# Minibinder variants against human methylated-DNA--protein-cysteine methyltransferase

The target was human methylated-DNA--protein-cysteine methyltransferase.

Target sequence: MDKDCEMKRTTLDSPLGKLELSGCEQGLHEIKLLGKGTSAADAVEVPAPAAVLGGPEPLMQCTAWLNAYFHQPEAIEEFPVPALHHPVFQQESFTRQVLWKLLKVVKFGEVISYQQLAALAGNPKAARAVGGAMRGNPVPILIPCHRVVCSSGAVGNYSGGLAVKEWLLAHEGHRLGKPGLGGSSGLAGAWLKGAGATSGSPPAGRN

Starting binder: NRELRRLERRYARLSRRYMRHFAELFYLFNQYRARGGDPALLEQMKKVRKRLRVLEDMKAEVKRQMEEVRARLAQ

Structure prediction before any mutation:
Amino acid sequence: MDKDCEMKRTTLDSPLGKLELSGCEQGLHEIKLLGKGTSAADAVEVPAPAAVLGGPEPLMQCTAWLNAYFHQPEAIEEFPVPALHHPVFQQESFTRQVLWKLLKVVKFGEVISYQQLAALAGNPKAARAVGGAMRGNPVPILIPCHRVVCSSGAVGNYSGGLAVKEWLLAHEGHRLGKPGLGGSSGLAGAWLKGAGATSGSPPAGRN
Amino acid sequence: NRELRRLERRYARLSRRYMRHFAELFYLFNQYRARGGDPALLEQMKKVRKRLRVLEDMKAEVKRQMEEVRARLAQ
């Protein structure tokens, strides 16, 4: 960790519960899912511009971006993506390459397999290491590790719990009018659960 | 150093302009949500986003120049 980073924190409400953002003037460091959300139909209130202006620029950008992601994703391209400053982005590594490719290439409503992402990141035989990179993603949602699925079509694991991953995938499929991204296109079958996932919470204690 | 102070003042001015446009973007977004996705508001948001991109580029250039001056002064 750069000892010159003056870390600031802010929180926002989301359908997944409270999210904690942390970062410094140089960039966003981390997005933490602090609690489980209820549904996408939760309150539509968006923080006033004055409330957003009280922190470092990367945190304000991330807050606005996440609000767009959850509530009006068709507008997401109009929000700046914050610079990233977590140590994983400051060291050249396969993990950094995987996270960077995922951010740049796999868009809202798309999925990619672990093997495909490994190839994209320069080592087609490193699918297991891609799994490690997904577990180490410090800024989930923004870097969309939930979009990485098994080549079989199975959803796979997720650091925030399978229910969270299924919710995010369902959210993206529903907003694009795609009832089953896991069908003949080779996407995970969890998309067939997308309409039900927004109404269902994960069982307690099983993630 | 006079050059560094001038660059710092320029960066501060650009940052204030950036924050004004960012606040405008977020205000338009709030209206966009409240009105159920009005395409005219989305177009206004796109115009503001273009101004933000220009300011982002200008701020990055000034910051690079400041870093160059600081490096010279450290020698």
């Amino acid at each position: 960790m750069d000892k010159d980073c003056e870390m600031k924190r802010t929180t926002l409400d989301s359908p997944l519960g409270k999210l904690e953002l942390s970062g410094c003037e140089q960039g966003l460091h981390e997005i933490k899912l602090l609690g489980k959300g209820t549904s996408a139909a939760d309150a539509v209130e968006v923080p006033a511009p004055a409330a957003v202006l009280g922190g470092p620029e990367p945190l304000m950008q991330c807050t606005a971006w996440l609000n767009a992601y959850f509530h009006q994703p068709e507008a997401i391209e109009e929000f700046p993506v914050p610079a990233l400053h977590h140590p994983v982005f400051q060291q050249e590594s396969f993990t950094r390459q995987v996270l960077w490719k995922l951010l740049k290439v796999v868009k809202f409503g798309e999925v990619i397999s672990y093997q495909q992402l490994a190839a994209l990141a320069g080592n087609p035989k490193a699918a297991r290491a891609v799994g490690g990179a997904m577990r180490g993603n410090p800024v989930p949602i923004l870097i969309p590790c939930h979009r990485v699925v098994c080549s079989s079509g199975a959803v796979g694991n997720y650091s925030g719990g399978l229910a969270v991953k299924e919710w995010l995938l369902a959210h993206e499929g529903h907003r694009l009018g795609k009832p089953g991204l896991g069908g003949s296109s080779g996407l995970a079958g969890a998309w067939l659960k997308g309409a039900g996932a927004t109404s269902g919470s994960p069982p307690a204690g099983r993630n | 150093n006079r050059e560094l102070r001038r660059l710092e003042r320029r960066y501060a001015r650009l940052s204030r302009r950036y924050m004004r446009h960012f606040a405008e973007l977020f205000y338009l977004f709030n209206q966009y949500r409240a009105r159920g996705g009005d395409p005219a508001l989305l177009e206004q948001m796109k115009k503001v986003r273009k101004r933000l991109r220009v300011l982002e580029d200008m701020k990055a250039e000034v910051k690079r120049q400041m870093e160059e001056v600081r490096a010279r002064l450290a020698q």

All structures and effects described here came from computational prediction of the interface, not from measurement.

## 1. L42M

Binder L42, on helix 2, only grazed target A75 and E78. Carrying L42M, the binder was predicted to bind better than the starting design. M42 packed against both residues, probably helped by its longer, flexible side chain, and binder F29 gained target A75. This variant became the template, the best design so far and the base for further mutations.

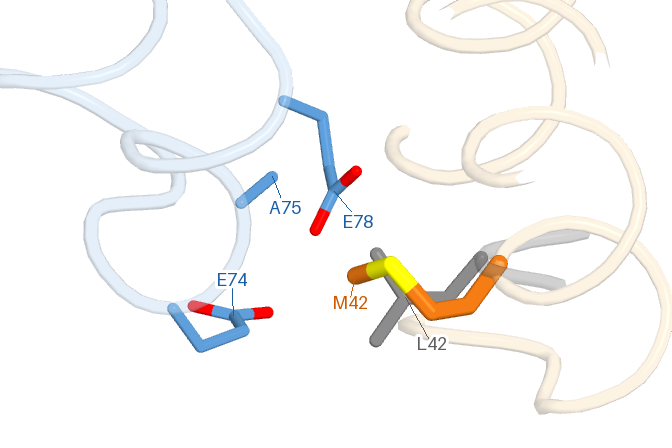
L42M (old side chain gray, new orange) beside target E74, A75 and E78 (blue). Here and below, any dashes link polar atoms that lie close in one sampled model; only those that persist from model to model count as bonds in the text.

## 2. M19L+Q31M

On binder helix 1, M19 lay against target L53 and M60, while Q31 had no consistent contact. With these mutations, predicted binding went up, and both entered the template. L19 kept the same partners and M31 found none, so the contacts did not explain the gain.

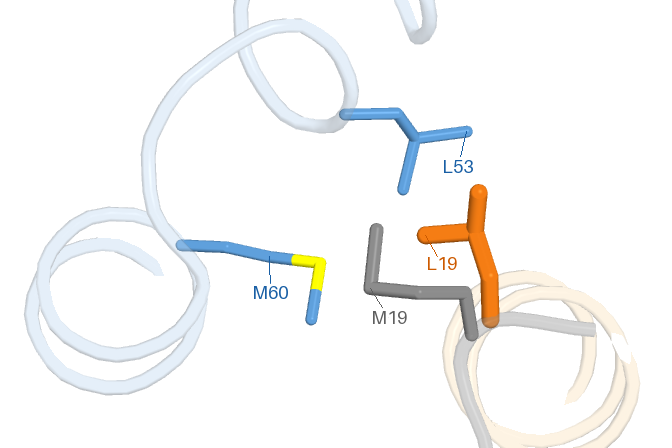
M19L with target L53 and M60.

## 3. R33Y+M42L

Binder R33, on helix 1, touched target H71 and Q72, and M42 touched target E74, A75 and E78. The target was predicted to find this variant an equivalent partner, so the template stood. Y33 added target V46, while L42 kept only A75. A gain at one position may have offset a loss at the other.

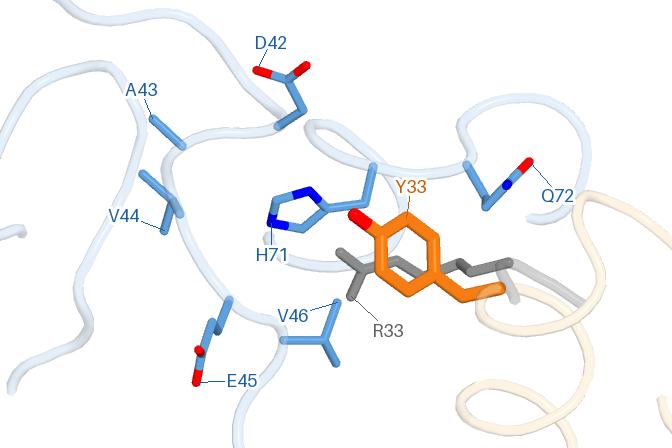
R33Y with target V46, H71 and Q72.

## 4. L19M+N30S+M42L

Binder L19 met target L53 and M60, N30 brushed target V46 and P47, and M42 met target E74, A75 and E78. The predicted outcome was a looser binder, which was dropped. M19 traded target L53 for E57, S30 grazed target P49, and L42 again kept only A75. Losing M42 plausibly contributed, given variant 1.

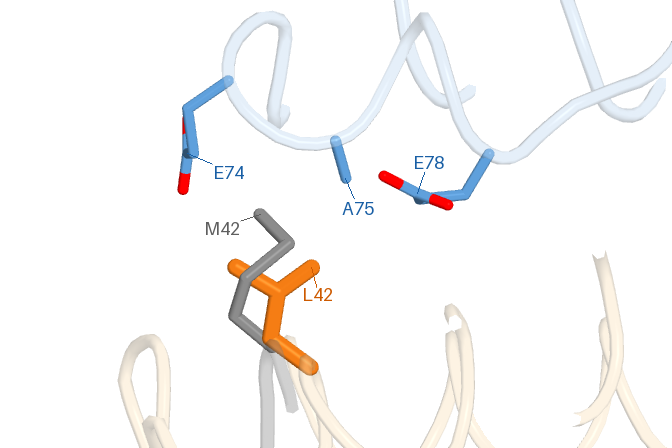
M42L with target E74, A75 and E78.

## 5. F22L+R33N

Binder F22, on helix 1, rested on target M60, Q61, A64 and P80, and R33 on target H71 and Q72. Carrying both mutations, the binder was modelled to bind like the template, which was retained. L22 lost target A64, while N33 lost H71 but hydrogen-bonded to Q72. Leucine apparently preserved enough hydrophobic packing in this pairing.

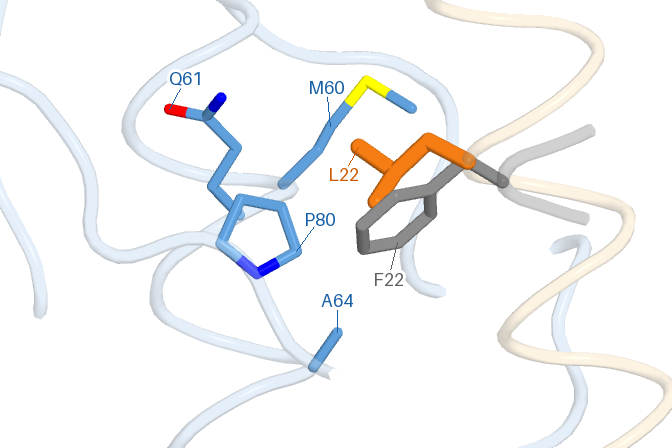
F22L with target M60, Q61, A64 and P80.

## 6. R33Y+K59R

Binder R33 contacted target H71 and Q72, and K59, on helix 2, formed a salt bridge with target E57. With these mutations, predicted binding rose slightly, making this the template. Y33 added target V46, and R59 kept the bridge. The ring may have suited the nonpolar valine, although neither mutation was tested alone.

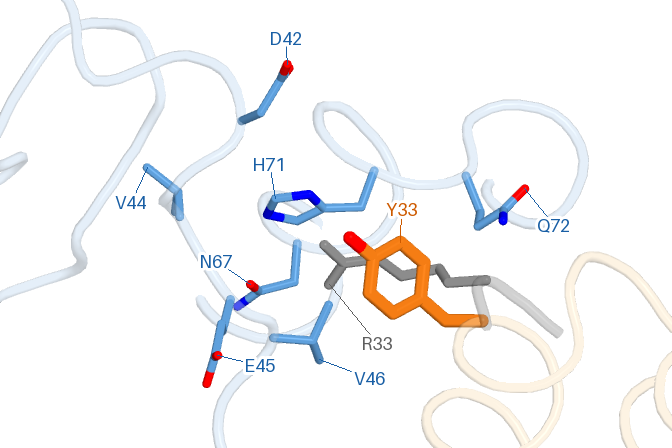
R33Y with target V46, N67, H71 and Q72.

## 7. N30S+Y33F

Binder N30 touched target P49, and Y33 touched target V46, H71 and Q72. The target was expected to hold this variant about as tightly, and the template stayed. S30 made only glancing contacts, while F33 kept the tyrosine's partners, suggesting that the hydroxyl was dispensable.

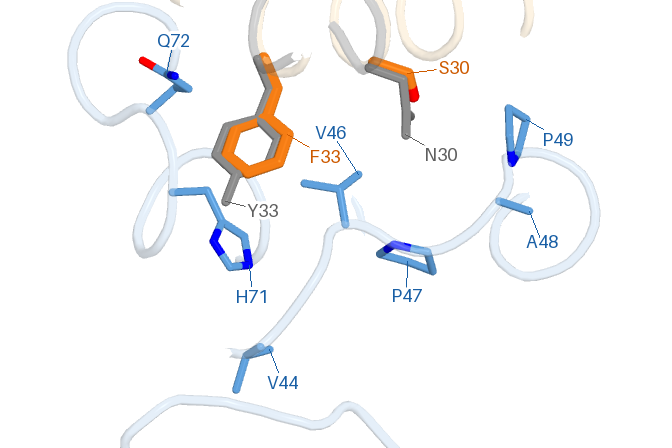
N30S+Y33F with target V46, P49, H71 and Q72.

## 8. A23I+F26W+Y33V

On binder helix 1, A23 met target L53; F26 met target P49, V52, A64 and F79; and Y33 met target V46, H71 and Q72. The computed result was on par with the template, which remained. I23 shifted to target V52, W26 added V46, P47 and N67, and V33 lost H71. The larger ring's reach may have been offset by the accompanying changes.

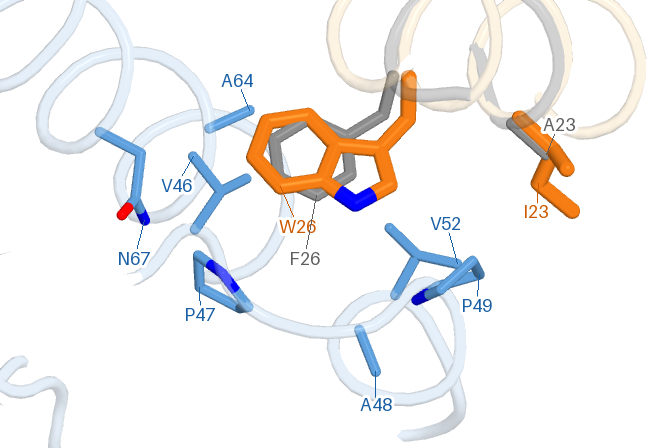
A23I+F26W with target V46, P47, P49, V52, A64 and N67.

## 9. N30L+Y33H+K50R

Binder N30 lay against target P49, and Y33 against target V46, H71 and Q72; K50, on helix 2, had no stable partner. Carrying these mutations, the binder was predicted to bind slightly better and became the template. L30 added target V46, H33 kept the earlier contacts and hydrogen-bonded to Q72, and R50 stayed unengaged. The added packing or the hydrogen bond could have helped, but their effects were not separated.

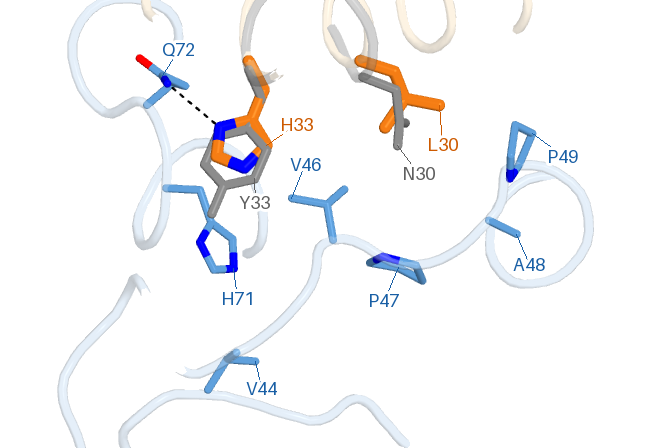
N30L+Y33H with target V46, P49, H71 and Q72.

## 10. Y18L+F26R

Binder Y18, on helix 1, packed against target E57 and hydrogen-bonded to Q61, while F26 covered target P49, V52 and A64. With these mutations, predicted binding fell sharply, and the variant was discarded. The binder could not be placed reliably, leaving its contacts unknown. Putting a charge against a nonpolar patch was a plausible cause, though losing Y18 may also have mattered.

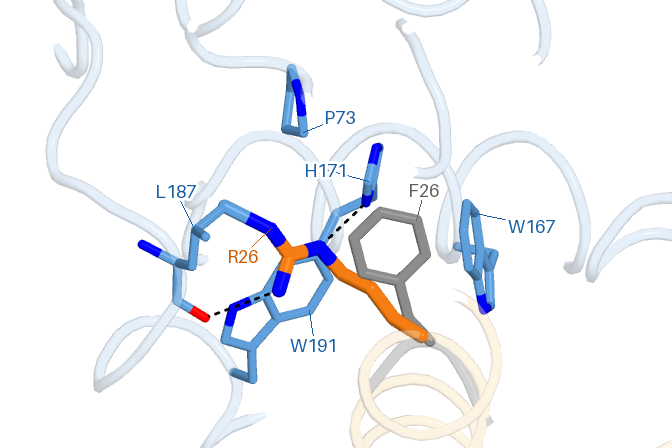
F26R, with the old binder laid onto the new pose, near target P73, W167, H171, L187 and W191.

## 11. Y18H+R53Y

Binder Y18 engaged target E57 and Q61, and R53, on helix 2, skimmed target E77. The target was predicted to find this partner no tighter or looser, so the template held. H18 scarcely reached the tyrosine's partners, while Y53 met target R206. Either the hydrogen bond to Q61 mattered little or new contacts compensated.

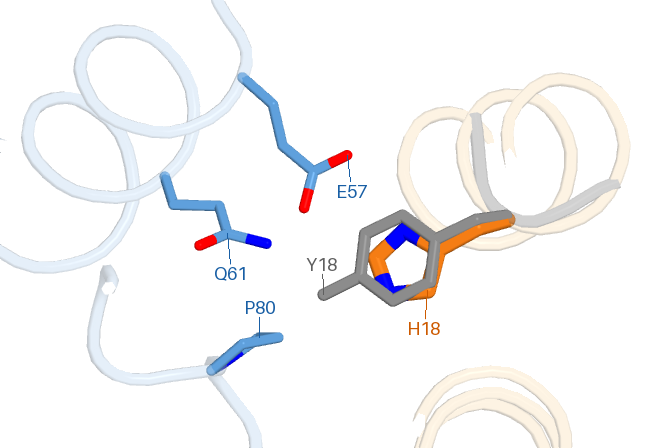
Y18H with target E57, Q61 and P80.

## 12. L30E

Binder L30 sat against target V46 and P49. The modelled outcome was a binder level with the template, and L30E was not kept. E30 retained only P49, suggesting that this position tolerated charge and did not depend on touching V46.

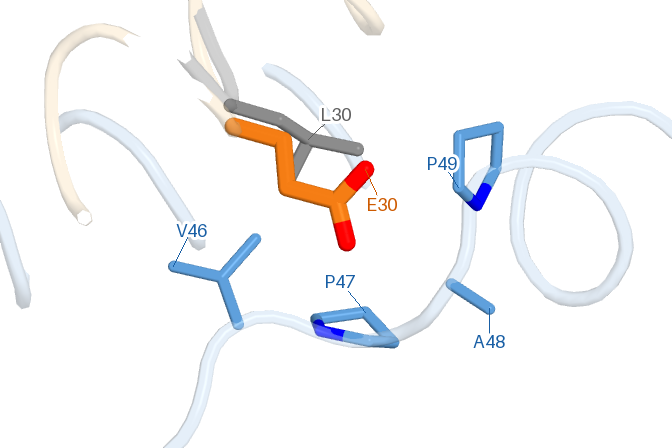
L30E with target V46, P47, A48 and P49.

## 13. F26Y

Binder F26 covered target P49, V52 and A64. Carrying F26Y, the binder was expected to bind like the template, which was retained. Y26 kept that packing and hydrogen-bonded to the backbone of target P47. The bond perhaps only repaid the cost of removing water from the hydroxyl.

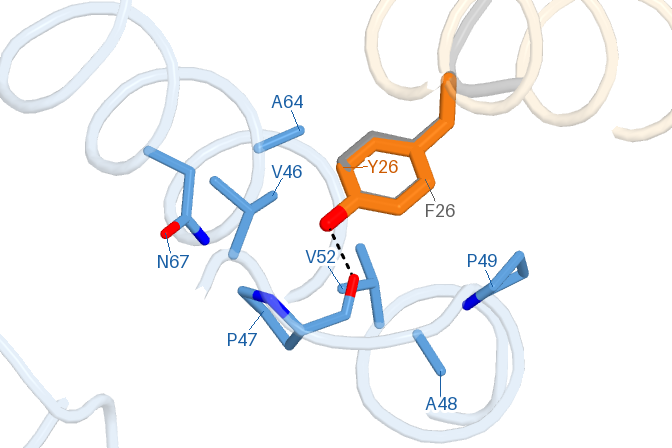
F26Y with target P47, P49, V52 and A64.

## 14. F22V+F29N

On binder helix 1, F22 contacted target L53, M60, Q61, A64 and P80, while F29 contacted target V46, N67, A68, Q72, A75 and F79. With both replaced, predicted binding dropped steeply, and the template stayed. No dependable binding arrangement emerged. Small valine and polar asparagine probably could not replace the rings' broad hydrophobic packing, though their separate effects were unknown.

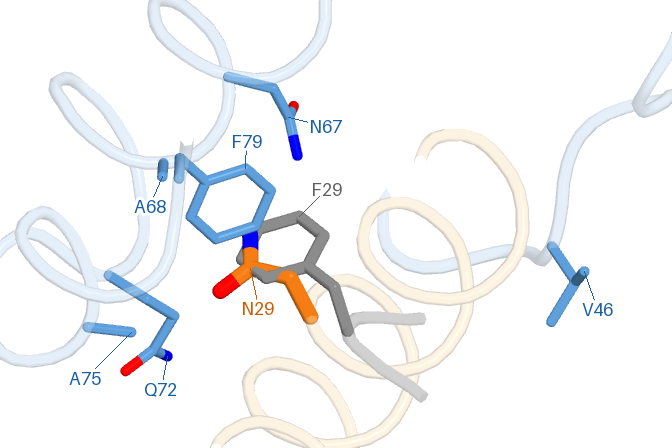
F29N with target V46, N67, A68, Q72, A75 and F79.

## 15. R16A+F26Y

Binder R16, on helix 1, had no lasting contact, and F26 met target P49, V52 and A64. In the prediction, the target held this variant about as well as the template, which stood. A16 stayed unengaged, and Y26 again bonded to the backbone of target P47. As F26Y alone was neutral, R16 appeared dispensable.

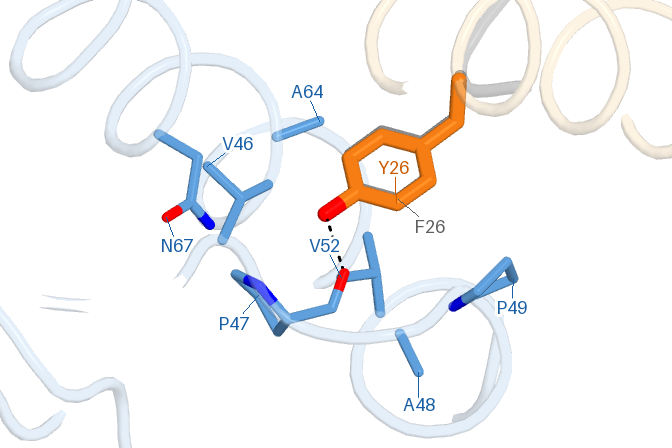
F26Y with target P47, P49, V52 and A64.

## 16. L19N+F29V

Binder L19 touched target M60, and F29 lay among target V46, N67, A68, Q72, A75 and F79. The predicted outcome was a far looser binder, which was set aside. Its position on the target was uncertain. As in variant 14, losing the F29 ring was a likely cause, but a polar residue beside target M60 could also have hurt.

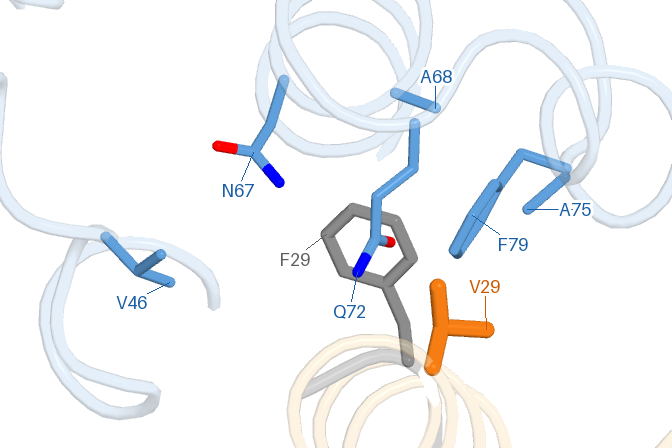
F29V with target V46, N67, A68, Q72, A75 and F79.

## 17. Y27S+E43A

Binder Y27, on helix 1, leaned on target P49, while E43, on helix 2, had no regular partner. Carrying both mutations, the binder was computed to bind like the template, and neither was adopted. Neither S27 nor A43 engaged the target consistently, so the tyrosine's contact seemed peripheral.

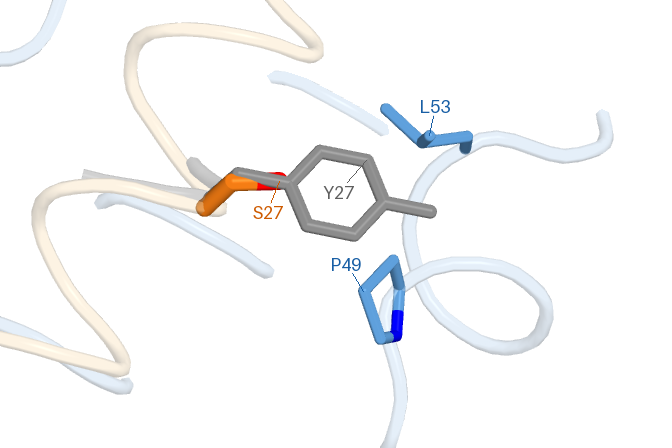
Y27S with target P49 and L53.

## 18. L52V

Binder L52, on helix 2, only brushed target P80. With L52V, predicted binding stayed put, as did the template. The new valine was similarly marginal, which probably explained the lack of effect.

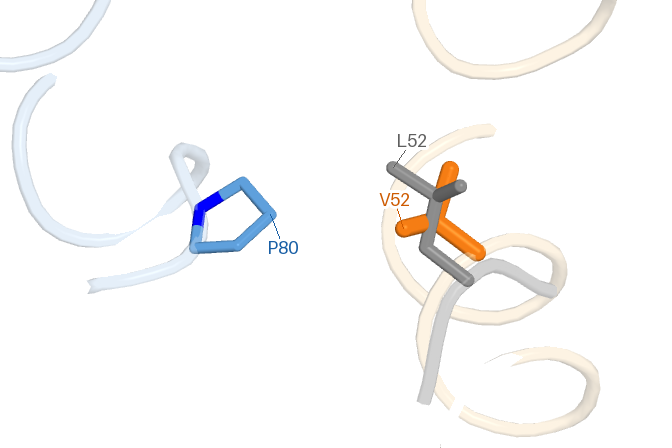
L52V with target P80.

## 19. Y27L

Binder Y27 rested against target P49. The target was predicted to find the Y27L binder an essentially unchanged partner, and the template was kept. L27 preserved the contact, again suggesting that no ring was needed here.

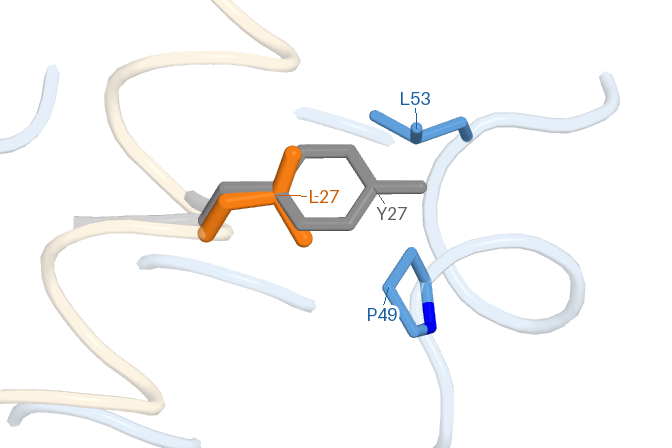
Y27L with target P49 and L53.

## Final design

The best design was variant 9, predicted to bind far better than the start, with a confidently modelled interface. Relative to the start, it carried M19L+N30L+Q31M+R33H+L42M+K50R+K59R.

Final binder: NRELRRLERRYARLSRRYLRHFAELFYLFLMYHARGGDPALMEQMKKVRRRLRVLEDMRAEVKRQMEEVRARLAQ

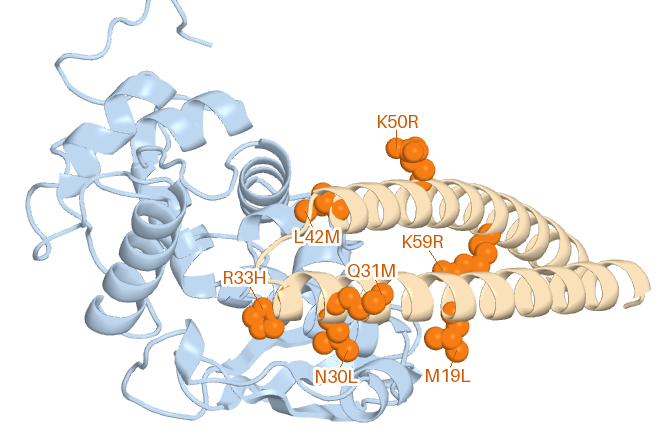
The final complex, with the target pale blue, the binder pale orange and side chains that differ from the start as orange spheres.

## What the predictions favored

The predictions favored a hydrophobic face on binder helix 1, centered on F22, F26 and F29. F29 filled the area around target A68, A75 and F79, and both variants lacking it fared far worse, although each carried another mutation. Position 26 suited an aromatic ring against target P49, V52 and A64: tyrosine was tolerated, as was tryptophan in combination. Position 22, by target M60 and P80, appeared to need a sizeable nonpolar side chain, with leucine tolerated alongside R33N.

Around this core, methionine at binder position 42, reaching target E74 and A75, gave the only gain isolated to a single mutation. Leucine at binder positions 19 and 30, tyrosine or histidine at 33, and arginine at 59 opposite target E57 each appeared in improved combinations. Binder positions 16, 27, 30, 43 and 52 accepted substitutions with little predicted effect, and an extra hydrogen bond did not guarantee a gain.

The predictions most strongly disfavored combinations that put small, polar or charged side chains in place of the central rings, particularly at binder positions 26 and 29.